Residue replacements in a nanobody designed against a bacterial ASCH domain-containing protein

Target sequence: MSVAVQPPLHKANVGSSSLKKYVLTLSKNFMSTHPKAGQPTNFFIKVQQGEKIHTIRGNYELWQKRISEINNGKAVLCIREWSGKPYRSAQTELMQLNKVGLQKIEWTPLGWFIDGVESDVRTKKLARNDGLSLEDFAAWFKGGIVMEDKYNMEPMAIIHFTDFRY

Starting nanobody: QVQLQESGGGLVQAGGSLRLSCAASGSISSNSVMGWYRQAPGKEREFVATIAWDGNTEYADSVKGRFTISRDNAKNTVYLQMNSLKPEDTAVYYCAVSQFAYAGDPSDFDYWGQGTQVTVSS

This is the structural model for those sequences.
């Protein structure tokens, strides 16, 4: 078995008798390294209102495999948030998705690229669709990205909750 | 590709101590969360501890006060100091990284290590 299987994900989500569930947890608050640390993101309500239509996660190859399984009817994506403190509260499930979009996003010495197409001019739209102001998006990604700037070549995944594509 | 390698596991008597290390190769974001999960035979993988780039930590209630997580950002390495070990701490311990702090469920971590065995004898 050369596939990079993460067995605990299958056991941690649901009992073995149900359709496979991949959990995607929305951050309830800005992380400690963000200028707005501890303030609410309001991502849960923004997804409900159609304002936040995607999320950006690391490890494109991992999500490619998961999304293939979701889109082929072998799994569902469960969008959740913690009802209180992470790891010490129940999760509230916002929705389950049986069809999810995927685009590759990279930052390179030449800028941001979505599916190989330069996207620096579209950063405001990218931020808005991720449920963030341009400033907050920049601090969330560019702050960390700037510290690892032109040498962080690992692809990330834009995980689309809707049919919108860049 | 980020790769994670745990070390420091082993056999220890109850009440003893162990220090786990996990070195990450590749680029780790300054907004990342690194953490430890564990899995005992026949049980689900469970959260142990996480640490953000700025040193902010979270612990499972079962280990709070006994375990200390730390990280060395220059070495891309996370540590778990385990004191006052109990037989119920026996498990395979997995290192994990989430690049942008979307860490809520094990499926939210982007990269995982192979695990290191910790056995606490009574």
């Amino acid at each position: 078995m050369s596939v990079a299987v993460q067995p605990p994900l299958h056991k941690a989500n649901v009992g073995s008798s149900s359709l496979k569930k991949y959990v995607l947890t929305l951050s309830k608050n800005f992380m400690s390294t963000h200028p707005k640390a501890g303030q609410p993101t309001n991502f849960f309500i923004k997804v409900q209102q159609g304002e936040k239509i995607h999320t950006i996660r690391g490890n494109y190859e991992l999500w490619q495999k998961r999304i293939s399984e979701i889109n082929n009817g072998k799994a569902v994506l469960c969008i959740r948030e913690w009802s209180g403190k992470p790891y010490r509260s129940a999760q509230t499930e916002l929705m389950q998705l049986n069809k999810v979009g995927l685009q590759k996003i990279e930052w390179t010495p030449l800028g941001w690229f979505i599916d190989g197409v330069e996207s620096d001019v579209r950063t405001k739209k990218l931020a808005r669709n991720d449920g963030l102001s341009l400033e907050d998006f920049a601090a969330w990604f560019k702050g960390g990205i700037v510290m690892e700037d032109k040498y962080n070549m690992e692809p990330m995944a834009i995980i689309h909750f809707t049919d919108f594509r860049y | 590709q980020v790769q994670l390698q745990e070390s420091g596991g082993g056999l220890v008597q109850a009440g003893g101590s162990l220090r786990l290390s996990c070195a990450a190769s590749g680029s780790i974001s300054s907004n990342s969360v690194m953490g430890w999960y564990r899995q005992a035979p026949g049980k689900e993988r469970e959260f142990v501890a996480t640490i953000a780039w700025d040193g902010n930590t979270e612990y499972a209630d079962s280990v709070k006060g006994r375990f200390t997580i730390s990280r060395d950002n220059a070495k891309n390495t996370v540590y778990l100091q385990m004191n006052s070990l109990k037989p119920e701490d026996t498990a395979v311990y997995y290192c994990a990284v989430s690049q942008f702090a979307y860490a809520g469920d094990p499926s939210d971590f982007d990269y995982w290590g192979q695990g290191t065995q910790v056995t606490v004898s009574s």

The site on the ASCH domain-containing protein combined strand residues (Val23, Thr25, Arg57), helical residues (Arg66, Trp140, Phe141) and loops around Ser32, Tyr87 and Glu154. The binder's CDR3 loop reached the strands and helices, while its CDR1, CDR2 and framework mainly met the loops. Numbering is sequential along each chain and follows no antibody scheme.

All structures and outcomes were computed rather than measured, with each change judged from a predicted interface. Every mutant was built on and compared with the baseline, the best design up to that point.

1. The first replacement was Asp108 to Arg in CDR3. The aspartate had hydrogen-bonded to the backbone and side chain of target Thr25 and formed a salt bridge with target Arg57. The predicted effect was strongly negative, and the binder could not be placed reliably. Arginine probably forfeited those bonds while bringing a positive charge near another.

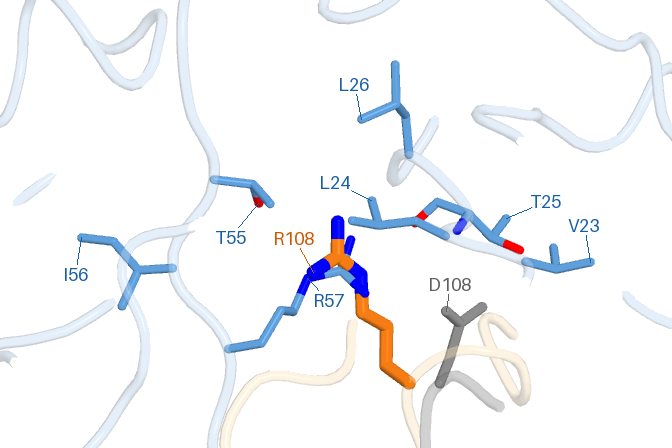
Asp108 to Arg overlaid on the baseline pose near target Thr25 and Arg57, with the old side chain gray, the new one orange and target residues blue. Each close-up shows one of several predicted models, with close polar atoms joined by dashes; a bond that most other predictions lack is treated as absent in the text.

2. In CDR1, Asn31 was changed to Ser. The asparagine had rested against target Met31 and hydrogen-bonded to target Thr33 and the Trp140 backbone. Predicted binding was improved, and this mutant became the baseline. Serine kept only the bond to Trp140, so the contacts did not explain the gain.

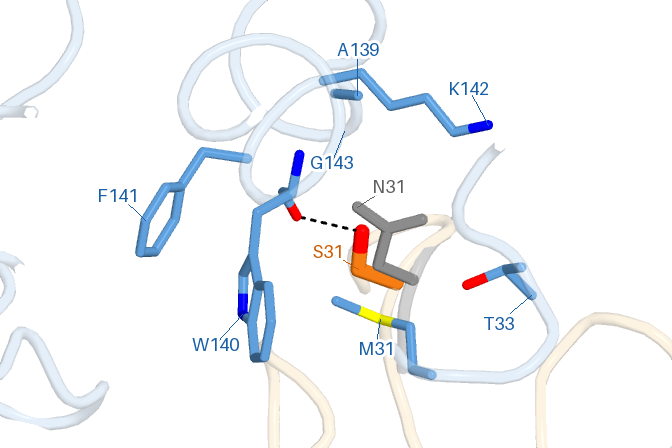
Asn31 to Ser beside target Met31, Thr33 and Trp140.

3. This mutant combined Tyr102 to Asp and Asp105 to Asn in CDR3. Tyr102 had lain against target Arg57 and Trp140, and Asp105 against target Val23. The pair ranked lower. Asp102 only grazed target Ser27 and Asn29, and binder Ala101 lost contact with target Met31. Asn105 stayed on Val23 and added hydrogen bonds to target Tyr87 and Gln91. Losing the aromatic ring may have outweighed these additions, although the replacements were not separated.

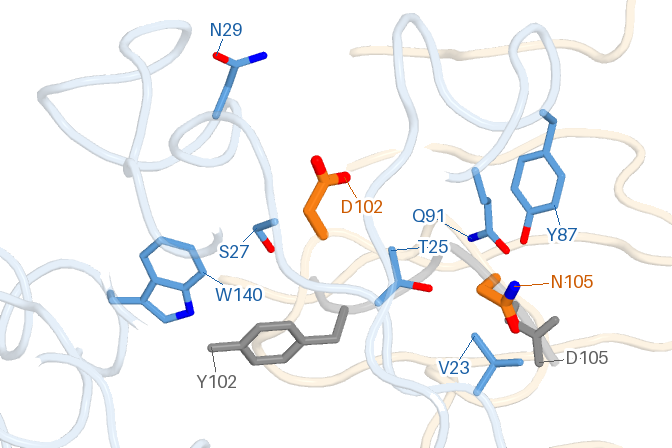
Tyr102 to Asp and Asp105 to Asn with target Val23, Tyr87, Gln91 and Trp140.

4. Asp108 to Pro altered the CDR3 partner of target Thr25 and Arg57. It was predicted to be severely deleterious, and no dependable binding arrangement emerged. Proline lacks the carboxylate that likely anchored the loop, and may also have constrained its backbone.

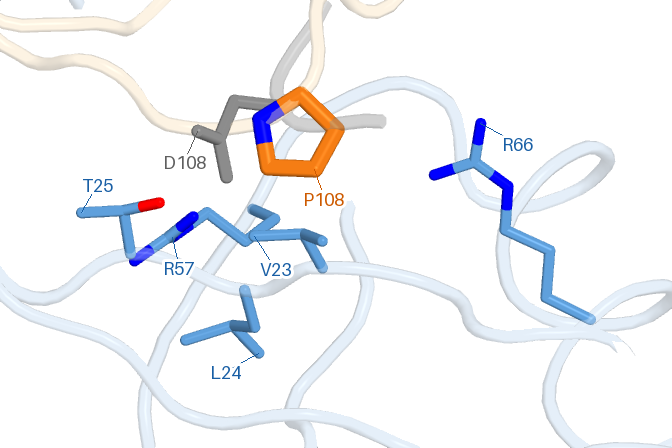
Asp108 to Pro near target Thr25, Arg57 and Arg66.

5. Asp105, the CDR3 residue resting on target Val23, was changed to Ser. The mutant came out ahead in the prediction and was carried forward. Serine preserved that contact and hydrogen-bonded to the Val23 backbone. Elsewhere, binder Gln99 met target Met153, and binder Tyr111 bonded to target Glu154. A small, neutral hydroxyl side chain may have suited this strand better than a charged one.

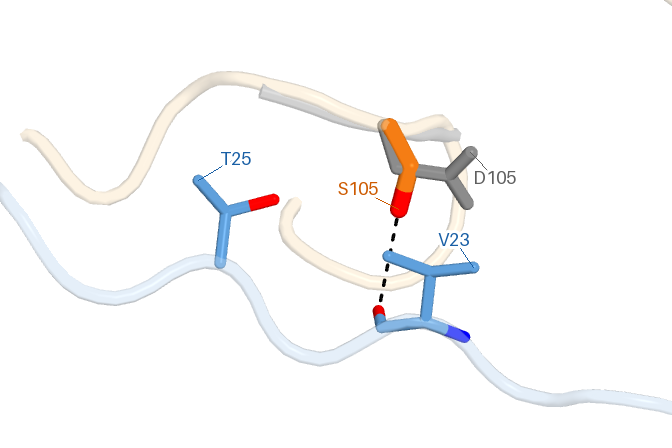
Asp105 to Ser beside target Val23 and Thr25.

6. Phe109 to Trp enlarged a CDR3 residue that had only brushed target Leu62, Arg66 and Tyr87. Predicted binding was greatly reduced. Tryptophan settled against Tyr87, but the binder shifted, losing hydrogen bonds from its Val2 and Tyr111 to target Glu154 and from its Ser105 to target Val23. The larger ring apparently could not fit without disturbing the wider interface.

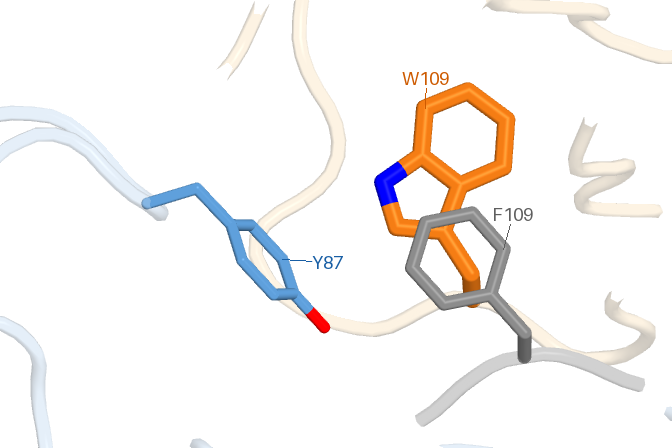
Phe109 to Trp with target Tyr87.

7. Ser105 to Leu was paired with Asp108 to Pro in CDR3. The serine had bonded to target Val23, and the aspartate to target Thr25 and Arg57. This mutant ranked far lower, and its position on the target was uncertain. Proline alone had been comparably damaging, so leucine's effect could not be read.

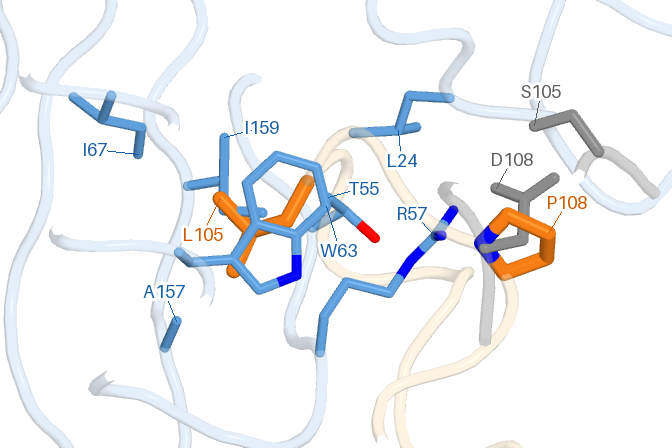
Ser105 to Leu and Asp108 to Pro overlaid on the baseline pose, with target Leu24, Thr55 and Arg57.

8. Gln99, a CDR3 residue touching target Met153, was changed to Trp. The mutant came out far behind in the prediction. No reliable complex was available to show why, though a rigid indole may have been too bulky for the space that flexible glutamine occupied.

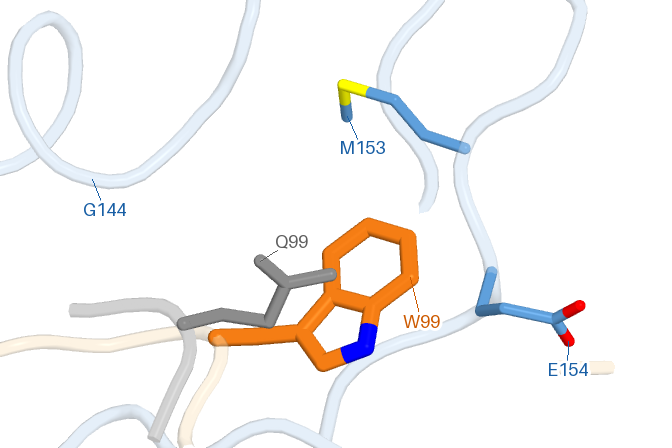
Gln99 to Trp near target Gly144, Met153 and Glu154.

9. Trp53 to Tyr in CDR2 accompanied Ser107 to Asp in CDR3. Trp53 had scarcely reached target Thr33, whereas Ser107 had contacted target Tyr22 and hydrogen-bonded to target Val23 and Arg66. The predicted effect was positive, and both replacements entered the baseline. Tyr53 remained peripheral, while Asp107 kept the serine's contacts and added a salt bridge to Arg66. Binder Ser29 also met target Gly143, although binder Ser105 lost its hydrogen bond. The new charge pair was a plausible cause, but neither replacement was tested alone.

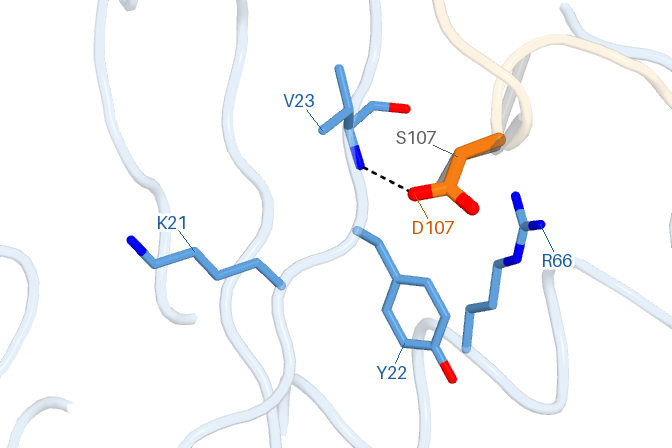
Ser107 to Asp beside target Tyr22, Val23 and Arg66.

10. The next mutant carried Ser31 to Asn in CDR1 and Glu58 to Asp in CDR2. Ser31 had bonded to the target's Trp140 backbone, and Glu58 had leaned on target Tyr87. Predicted binding was essentially unchanged, and the baseline stood. Asn31 added contacts with target Met31, Thr33 and Ala139, and Asp58 formed a salt bridge with target Arg88. Losses elsewhere, including the contact between binder Tyr102 and target Trp140, may have offset these gains.

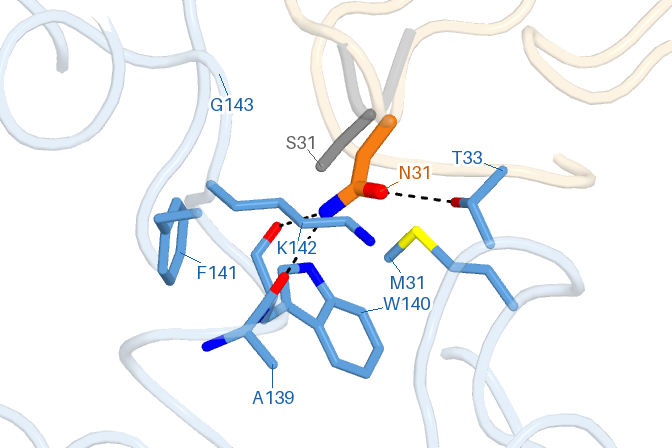
Ser31 to Asn with target Met31, Thr33, Ala139 and Trp140.

11. Asp54 to His changed a CDR2 residue that had hydrogen-bonded to target Ser32 and sat against both it and Thr33. The replacement was predicted to be deleterious. Histidine touched only Thr33, suggesting that the short aspartate's bond to the serine had been useful.

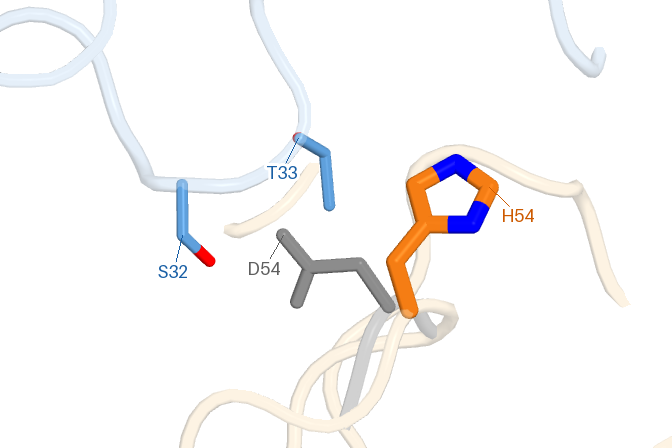
Asp54 to His beside target Ser32 and Thr33.

12. Asp108 to Thr and Asp110 to Gly were introduced together in CDR3. Asp108 had engaged target Thr25 and Arg57, while Asp110 had touched target Gly58 and bonded through its backbone to target Asn59. The predicted effect was strongly negative, with no trustworthy placement of the binder. Loss of the carboxylate at 108 was again a likely contributor, but glycine could also have loosened the loop.

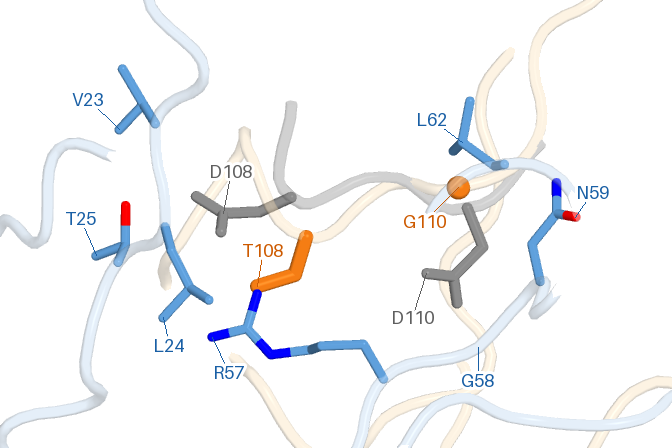
Asp108 to Thr and Asp110 to Gly overlaid on the baseline pose, with target Thr25, Arg57, Gly58 and Asn59.

13. Glu58 to Asp, now alone, shortened the CDR2 side chain lying against target Tyr87. It was predicted to be neutral and was not retained. Aspartate kept that contact and gained a salt bridge with target Arg88. Such a pair on a loop may contribute little because water competes for both charges.

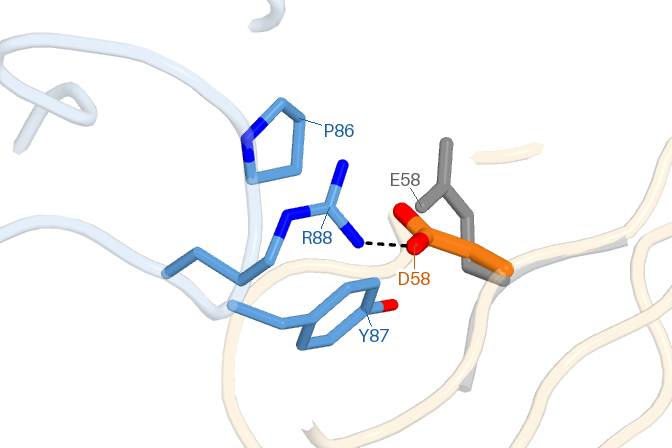
Glu58 to Asp near target Pro86, Tyr87 and Arg88.

14. Tyr102 to Phe was combined with Ser105 to Tyr in CDR3. Tyr102 had hydrogen-bonded to the target's Ile56 backbone and lain against its Arg57 and Trp140, while Ser105 had touched target Val23. Predicted binding was sharply reduced, and the complex could not be modelled with confidence. The missing hydroxyl at 102, crowding at 105 or both could have been responsible.

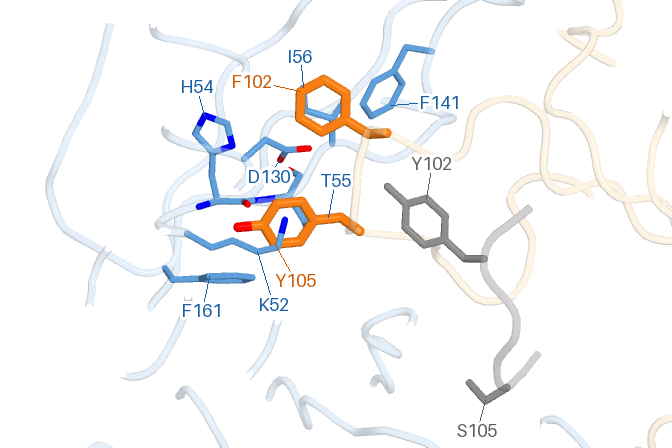
Tyr102 to Phe and Ser105 to Tyr overlaid on the baseline pose, with target Thr55, Ile56 and Phe141.

15. Glu58 to Tyr put an aromatic ring at the CDR2 position contacting target Tyr87. The mutant ranked lower. Tyrosine reached target Pro86 as well, but binder Val2, Ser29 and Gln99 lost their contacts with target Glu154, Gly143 and Met153, respectively. The extra local packing seemed to come at the expense of fit elsewhere.

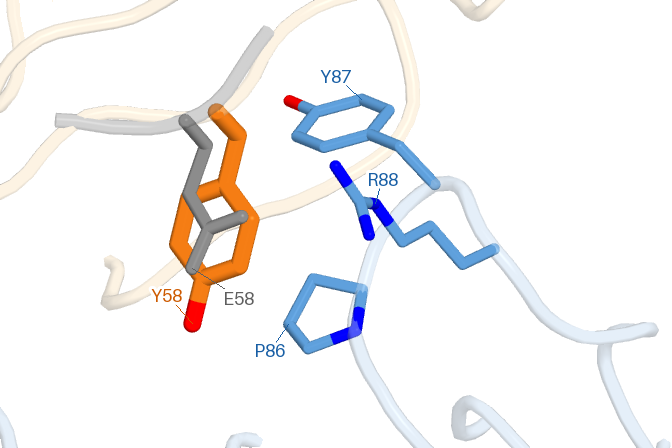
Glu58 to Tyr near target Pro86, Tyr87 and Arg88.

16. Ala103 to Gly trimmed a CDR3 residue that had touched target Pro86 and bonded through its backbone to target Trp82. The mutant came out about level in the prediction and was not adopted. Glycine made only glancing contacts, and binder Phe100 left target Gly144, while binder Glu58 gained a salt bridge with target Arg88. The alanine's contacts appeared dispensable or were compensated.

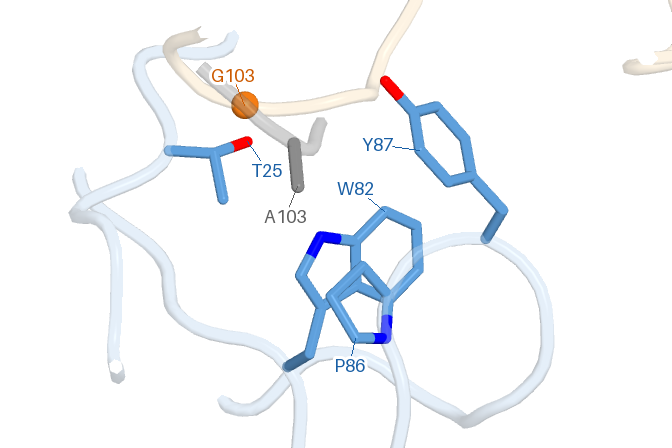
Ala103 to Gly with target Trp82, Pro86 and Tyr87.

The best design was mutant 9, carrying Asn31 to Ser, Trp53 to Tyr, Asp105 to Ser and Ser107 to Asp. It ranked far higher than the starting nanobody, and its interface was predicted with confidence.

Final nanobody: QVQLQESGGGLVQAGGSLRLSCAASGSISSSSVMGWYRQAPGKEREFVATIAYDGNTEYADSVKGRFTISRDNAKNTVYLQMNSLKPEDTAVYYCAVSQFAYAGSPDDFDYWGQGTQVTVSS

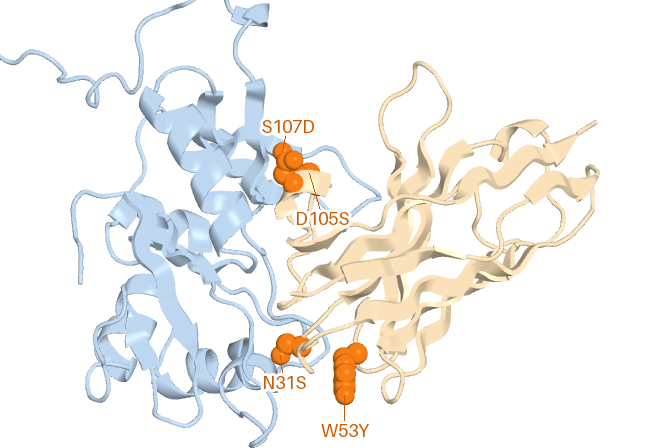
The final complex, with the target pale blue, the binder pale orange and side chains that differ from the start as orange spheres.

Overall, the predictions favored an interface carried by CDR3, with acidic side chains facing target Arg57 and Arg66. The clearest preference was for binder Asp108, against target Thr25 and Arg57, since every mutant lacking it ranked far lower. Binder Asp107 opposite target Arg66, and binder Tyr102 against target Ile56, Arg57 and Trp140, also appeared favorable, though only on the evidence of paired replacements. Short polar side chains were preferred at binder positions 105 (serine) and 54 (aspartate). Serine at 31 helped initially, but its advantage was not evident in a later background.

The predictions argued against enlarging binder Gln99 or Phe109 to tryptophan, Glu58 to tyrosine or Asp54 to histidine, and were indifferent to an added salt bridge with target Arg88. They favored preserving the fit of the whole interface over gaining a local contact with a bulkier residue.